Target, a DUF4249 family protein from Maribacter (possibly a single domain of it): MKKIYLLFLVPFLFSFQCEDEIDPLYSSEFYIQNNSSIQLIWLNVDMEEIPIESMSDQFIGVSTDKDFLVPPSKTLAFNAITLYKKERSGDLTMVYLQRPIEDNLWSFDKLSQYEGIYQLIITNASLAP

Starting binder, a 114-residue nanobody: QVQLVETGGGLVQPGGSLRLSCTASGFTSNYRLMTWYRQAPGKQRELVAVIDVVTNVKNYTDSVRGRFTISRDNTKNMVYLQMNSLKPEDTAVYYCNVRRSKSWGQGTQVTVSS

The predicted pose of the binder on its target:
Amino acid sequence: MKKIYLLFLVPFLFSFQCEDEIDPLYSSEFYIQNNSSIQLIWLNVDMEEIPIESMSDQFIGVSTDKDFLVPPSKTLAFNAITLYKKERSGDLTMVYLQRPIEDNLWSFDKLSQYEGIYQLIITNASLAP
Amino acid sequence: QVQLVETGGGLVQPGGSLRLSCTASGFTSNYRLMTWYRQAPGKQRELVAVIDVVTNVKNYTDSVRGRFTISRDNTKNMVYLQMNSLKPEDTAVYYCNVRRSKSWGQGTQVTVSS
């Protein structure tokens, strides 16, 4: 008399995911946050005029490094921040300049060990008359 | 979840050009940054180019600035990387991604060799 063994074996696969060899690069993102009441015009490194609406932000650059979150004073994405207002005539009037870049003027939000955001927060008080 | 398919890689001689394409699907939120990365054998994945999809502002790592151009066709939901003046050191697998996505496509191999 043969015994029939019905073996319900669900193979438990030890899926050992090797810890990823990928060393993430440290990544810093840079933004201008326009908390003023007016539209600003950002003149970027390519001499493009980028409008930044009141109460909005604008991406202005990114930097990566193998060892640390690159601060605004060390990024290669820009070396100055220049903002204008547009007059009714269409002329641009400079209302903000940061040259050299000063890290203590930027807010920093560390999203993770490897990711951070720097924001330059512009208010009406930040702007030249 | 974002799903990414990279195409357009190949073998090219130094000084040559290639255009990479990225088809991205599954966009469910207001992401801002689309990014090209590359990874050569034995090296860390490195950023190549970034585009802000709202304002079309672009940024590049210094090693490719002036040679590569990132662009997006919103009507086709595609991102491109035009690579000109290719050098042997540009040899890598190229990936596109949205910023902070944990999902990666297969990438597309670019080989620059004489």

The site lies mostly on the target's strands, where Tyr31, Trp42, Ile50, Phe59, Val62 and Leu111 offer hydrophobic surface alongside polar Gln58 and acidic Glu29 and Asp57. Target loops, including Ile22 and Asp23, form its margins.

Numbering is sequential along each chain, without an antibody scheme, and residues belong to the binder unless labelled as the target's. All structures and binding effects here come from computational prediction, with no laboratory testing. Each variant is built on and compared with the incumbent, the best design so far.

## Variant 1: position 50

The substitution p.Val50His changes a CDR2 valine that rests against target Phe59. It is predicted to destabilize the complex severely. No reliable binding arrangement emerges, perhaps because a larger, polar ring fits poorly against the phenylalanine.

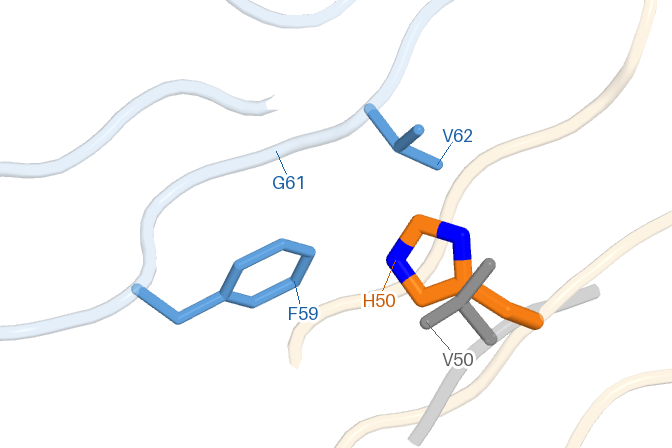
Close-up of p.Val50His near target Phe59, Gly61 and Val62, with the old side chain gray, the new one orange and target residues blue. These views use one predicted model apiece and draw its polar contacts as dashes; a bond that most other predictions lack is treated as absent in the text.

## Variant 2: positions 32, 33, 55 and 100

This variant combines p.Arg32Thr, p.Leu33His, p.Thr55Ser and p.Arg100Val. The arginines form salt bridges with target Asp57 and Glu29, respectively, while Leu33 touches target Phe59 and Thr55 hydrogen-bonds to target Gln58. Together they are predicted to destabilize the complex greatly. The binder's placement becomes uncertain, and no single substitution can be blamed.

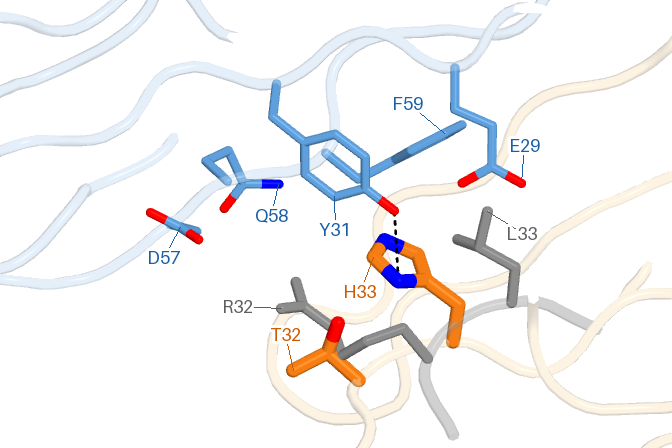
The substitutions p.Leu33His and p.Arg32Thr near target Glu29, Asp57 and Phe59.

## Variant 3: position 33

In CDR1, p.Leu33Thr replaces a leucine lying against target Phe59. The prediction is a strongly destabilized complex, with no dependable pose. Shorter and partly polar, threonine probably covers the aromatic ring less well.

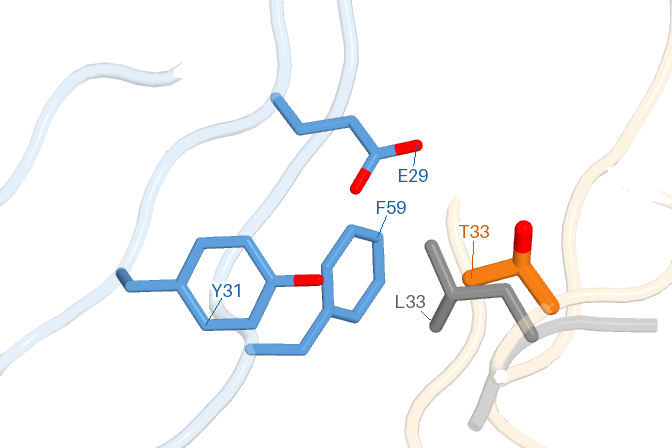
Target Glu29, Tyr31 and Phe59 around p.Leu33Thr.

## Variant 4: position 57

Val57 of CDR2 contacts target Trp42 and Ile50, and p.Val57Asp puts a charge in its place. Heavy destabilization is predicted, and the binder finds no convincing position. A carboxylate would likely shed water against these hydrophobic residues without gaining a partner.

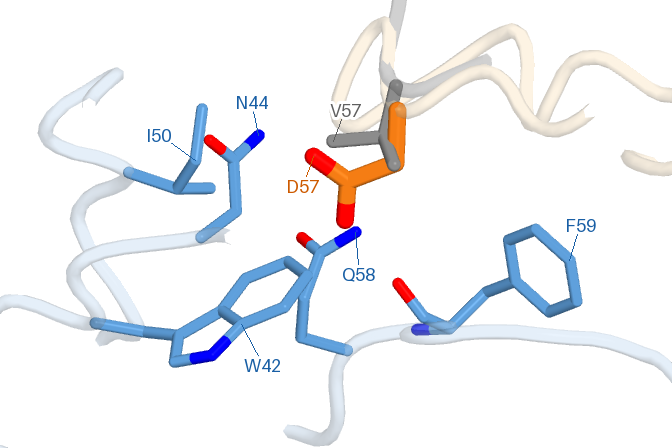
The p.Val57Asp variant overlaid on the earlier pose, near target Trp42 and Ile50.

## Variant 5: position 99

With p.Arg99Lys, CDR3 keeps its charge at a residue that hydrogen-bonds to target Ser27 and pairs with target Glu29. The change is predicted to stabilize the complex, and this variant becomes the incumbent.

Lys99 keeps both interactions and also lies against target Glu29. Elsewhere, Asp52 loses its hydrogen bond to target Gln58, and Asn59 loosens from target Phe59. These mixed changes do not clearly explain the gain.

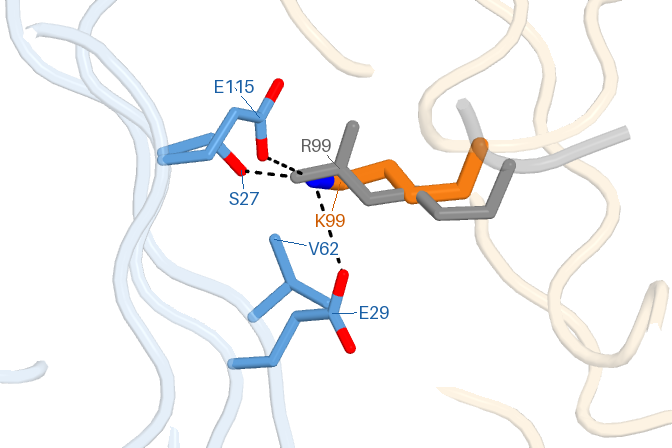
The p.Arg99Lys substitution beside target Ser27 and Glu29.

## Variant 6: position 32

Here p.Arg32Tyr exchanges the CDR1 partner of target Asp57 for an aromatic residue. The complex is predicted to be much less stable.

Tyr32 makes no lasting target contact. Leu33, Asp52 and Lys99 lose contacts with target Glu29, Phe59 and Ser27, respectively, although Gln44 gains target Ile22 and Pro24, and Asp52 recovers its hydrogen bond. The salt bridge may help hold the binder in register.

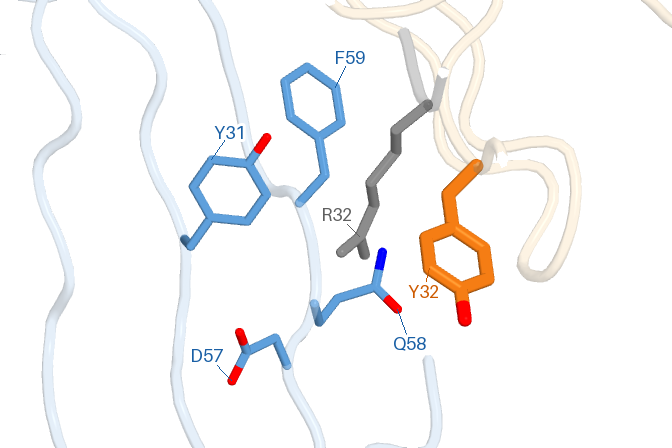
Target Tyr31, Asp57 and Phe59 around p.Arg32Tyr.

## Variant 7: position 33

Leu33 touches target Glu29 and Phe59 in the incumbent, and p.Leu33Ala trims it to a methyl group. This is predicted to destabilize the complex sharply, leaving the pose unresolved. Since alanine is nonpolar, this result and the threonine one suggest that leucine's reach matters.

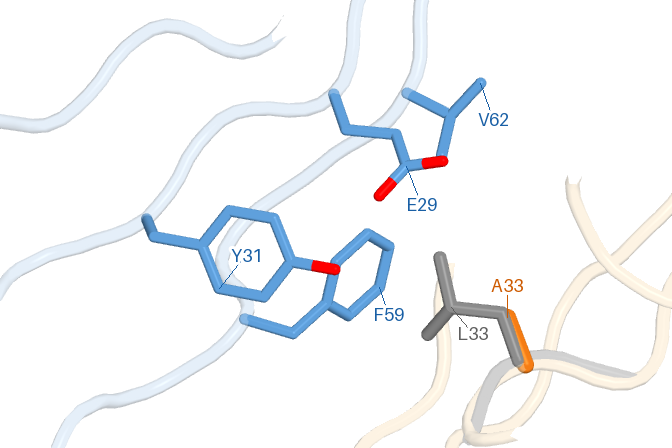
The p.Leu33Ala variant superimposed on the earlier pose, near target Glu29 and Phe59.

## Variant 8: position 52

The substitution p.Asp52Val makes a CDR2 residue that touches target Phe59 hydrophobic. A large loss of stability is predicted, and no trustworthy pose remains. The contacts offer no explanation, though aspartate may support the loop's shape or its intermittent hydrogen bond to target Gln58.

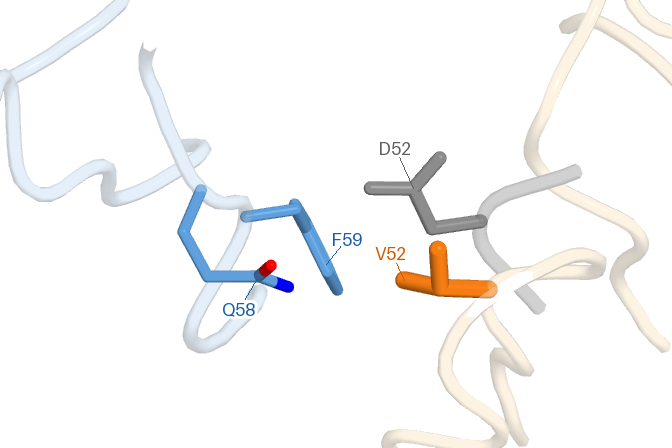
The p.Asp52Val substitution beside target Gln58 and Phe59.

## Variant 9: positions 32, 50, 52 and 55

This set comprises p.Arg32Glu, p.Val50Ile, p.Asp52Tyr and p.Thr55Ser. Arg32 pairs with target Asp57, Val50 and Asp52 touch target Phe59, and Thr55 bonds to target Gln58. The combination is predicted to be deeply destabilizing, with the binder's position undetermined. Charge repulsion from target Asp57 and crowding around target Phe59 are plausible but inseparable causes.

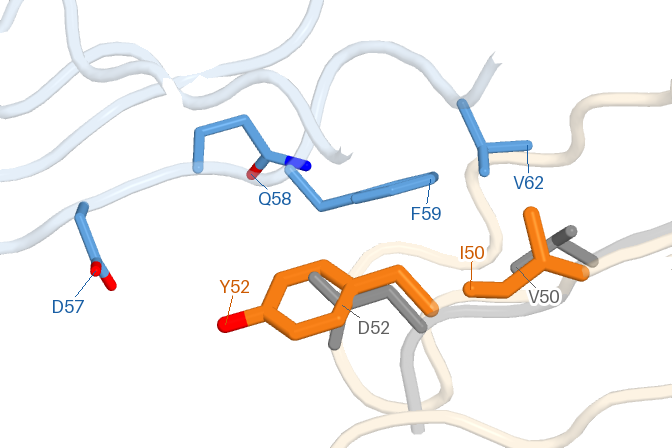
The substitutions p.Val50Ile and p.Asp52Tyr near target Gln58, Phe59 and Val62.

## Variant 10: positions 32, 33, 52 and 100

The substitutions are p.Arg32Lys, p.Leu33Gly, p.Asp52Asn and p.Arg100Ile. They alter the salt bridges to target Asp57 and Glu29 and two contacts with target Phe59. Predicted stability falls steeply, and no credible pose is found. Removing the Leu33 side chain could suffice, given the alanine result, so the other three cannot be judged.

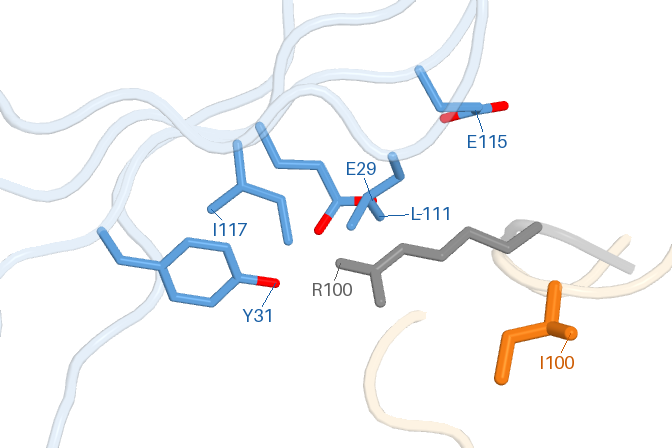
The p.Arg100Ile substitution, with the variant overlaid on the earlier pose, near target Glu29, Leu111 and Ile117.

## Variant 11: position 57

With p.Val57Asn, a neutral amide replaces the valine that meets target Trp42 and Ile50. It is predicted to destabilize the complex drastically, and the binder has no settled placement. Taken with the aspartate result, this suggests that the patch disfavors polarity even without a charge.

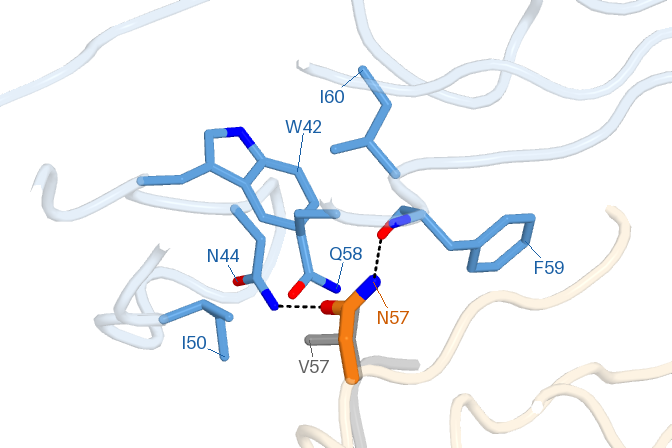
Target Trp42, Ile50 and Phe59 around p.Val57Asn.

## Variant 12: position 59

Asn59 of CDR2 only grazes target residues 59 to 62 and Ala77, and p.Asn59Gln lengthens it by one methylene. A more stable complex is predicted, making this the incumbent.

Gln59 settles against target Gly61 and Val62 and hydrogen-bonds to the latter's backbone. The extra length probably brings the amide within reach of the strand.

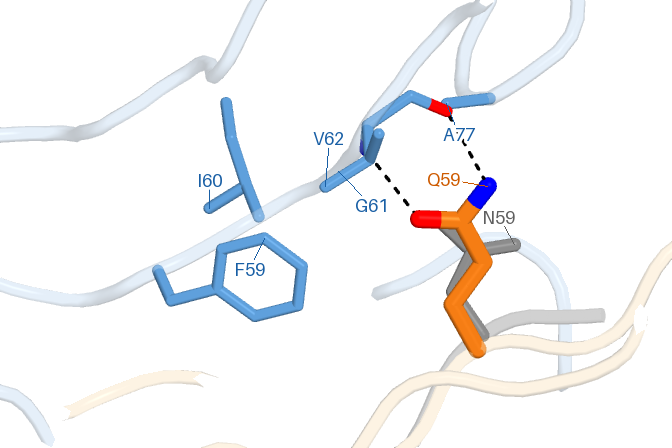
The p.Asn59Gln substitution beside target Gly61 and Val62.

## Variant 13: position 99

The reversion p.Lys99Arg replaces the lysine that engages target Ser27 and Glu29. It is predicted to destabilize the complex, so lysine stays. Arginine makes the same kinds of contact with both residues, which leaves the difference unexplained.

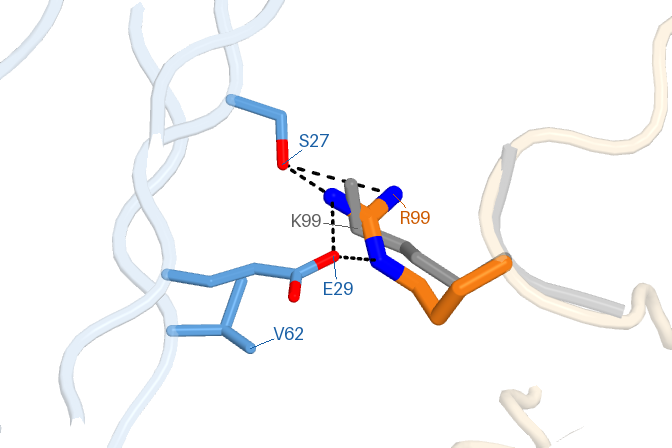
Target Ser27, Glu29 and Val62 around p.Lys99Arg.

## Variant 14: position 100

Arg100 of CDR3 pairs with target Glu29 and lies along target Leu111 and Ile117, and p.Arg100Tyr puts a ring there. Pronounced destabilization is predicted.

Tyr100 merely brushes the two hydrophobic residues, the salt bridge disappears, and Lys99 loses its hydrogen bond to target Ser27. The rigid ring may disturb the loop while supplying nothing in return.

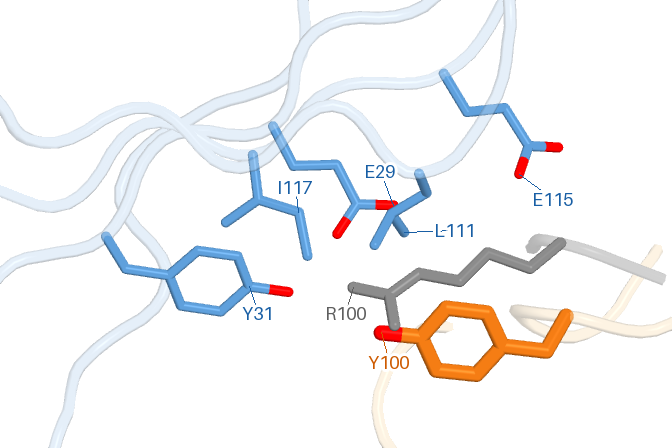
The p.Arg100Tyr substitution near target Glu29, Leu111 and Ile117.

## Variant 15: positions 55, 58, 59 and 99

This variant carries p.Thr55Ser, p.Lys58Ile, p.Gln59Asn and p.Lys99Asn. Thr55, Gln59 and Lys99 engage target Gln58, Val62 and Glu29, respectively, while Lys58 has no consistent partner. The set is predicted to destabilize the complex substantially.

Ser55 keeps the hydrogen bond but loses the packing, Asn59 only skims the strand, and neither Ile58 nor Asn99 holds a contact. Several losses probably add up.

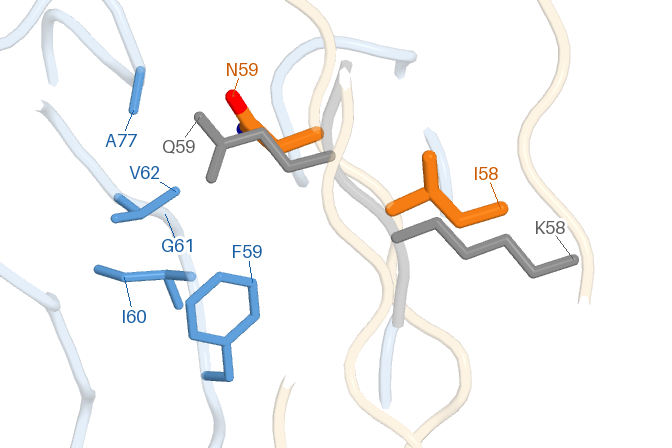
The substitutions p.Gln59Asn and p.Lys58Ile near target Phe59, Gly61 and Val62.

## Variant 16: positions 30, 54, 99 and 100

Here p.Asn30Gly, p.Val54Arg, p.Lys99Arg and p.Arg100Gly come together. Asn30 and Val54 have no regular target contacts, while Lys99 and Arg100 both pair with target Glu29. The combination is predicted to stabilize the complex and becomes the incumbent.

Arg54 forms a salt bridge and a backbone hydrogen bond with target Asp57. Arg99 keeps the pairing with target Glu29, trades target Ser27 for a hydrogen bond to target Tyr31, and reaches target Leu111. Gly30 stays clear of the target, and Gly100 just grazes target Glu115.

Removing the side chain at 100 may let Arg99 take over its space, which could explain why arginine fares differently here than in variant 13. No substitution can be credited individually.

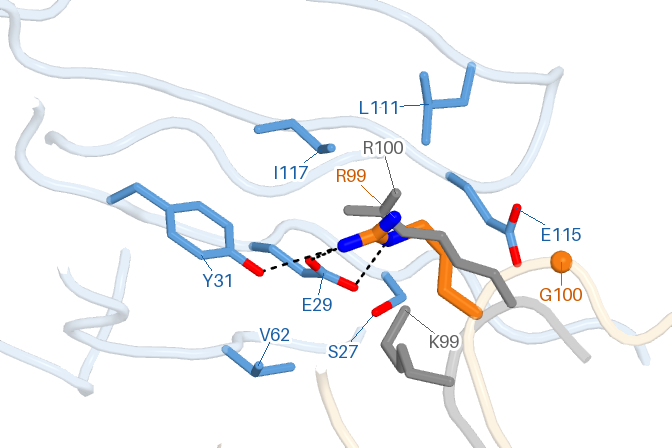
The substitutions p.Lys99Arg and p.Arg100Gly near target Glu29, Tyr31 and Leu111.

## The resulting design

Variant 16 is the best overall: QVQLVETGGGLVQPGGSLRLSCTASGFTSGYRLMTWYRQAPGKQRELVAVIDVRTNVKQYTDSVRGRFTISRDNTKNMVYLQMNSLKPEDTAVYYCNVRGSKSWGQGTQVTVSS

It differs from the start by p.Asn30Gly, p.Val54Arg, p.Asn59Gln and p.Arg100Gly, with position 99 back to arginine. It is predicted to form a far more stable complex, with a confidently modelled interface.

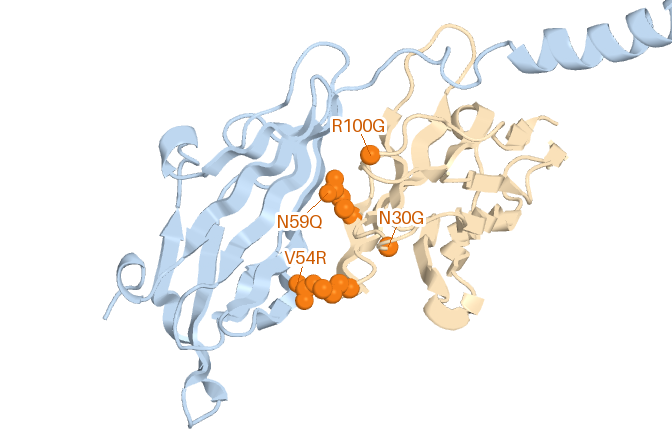
The final complex, with the target pale blue, the binder pale orange and side chains that differ from the start as orange spheres.

## What this target wants

The predictions favor a hydrophobic center, with Leu33 and Val50 against target Phe59 and Val57 against the target's Ile50 patch. Around it they favor Asp52, Thr55 bonded to target Gln58, and a glutamine at 59 long enough to reach the backbone of target Val62. Framework residues complete the modelled interface, including Leu47 on target Val62 and Trp104 on target Ile22.

Positive side chains are favored opposite the acidic residues: Arg32, joined by Arg54 in the best design, at target Asp57, and a basic residue at 99 for target Glu29. Lysine is preferred at 99 beside Arg100, whereas the best design pairs Arg99 with Gly100.

The predictions argue against shortening Leu33, making position 57 polar, or placing histidine at 50, valine at 52, or tyrosine at 32 or 100.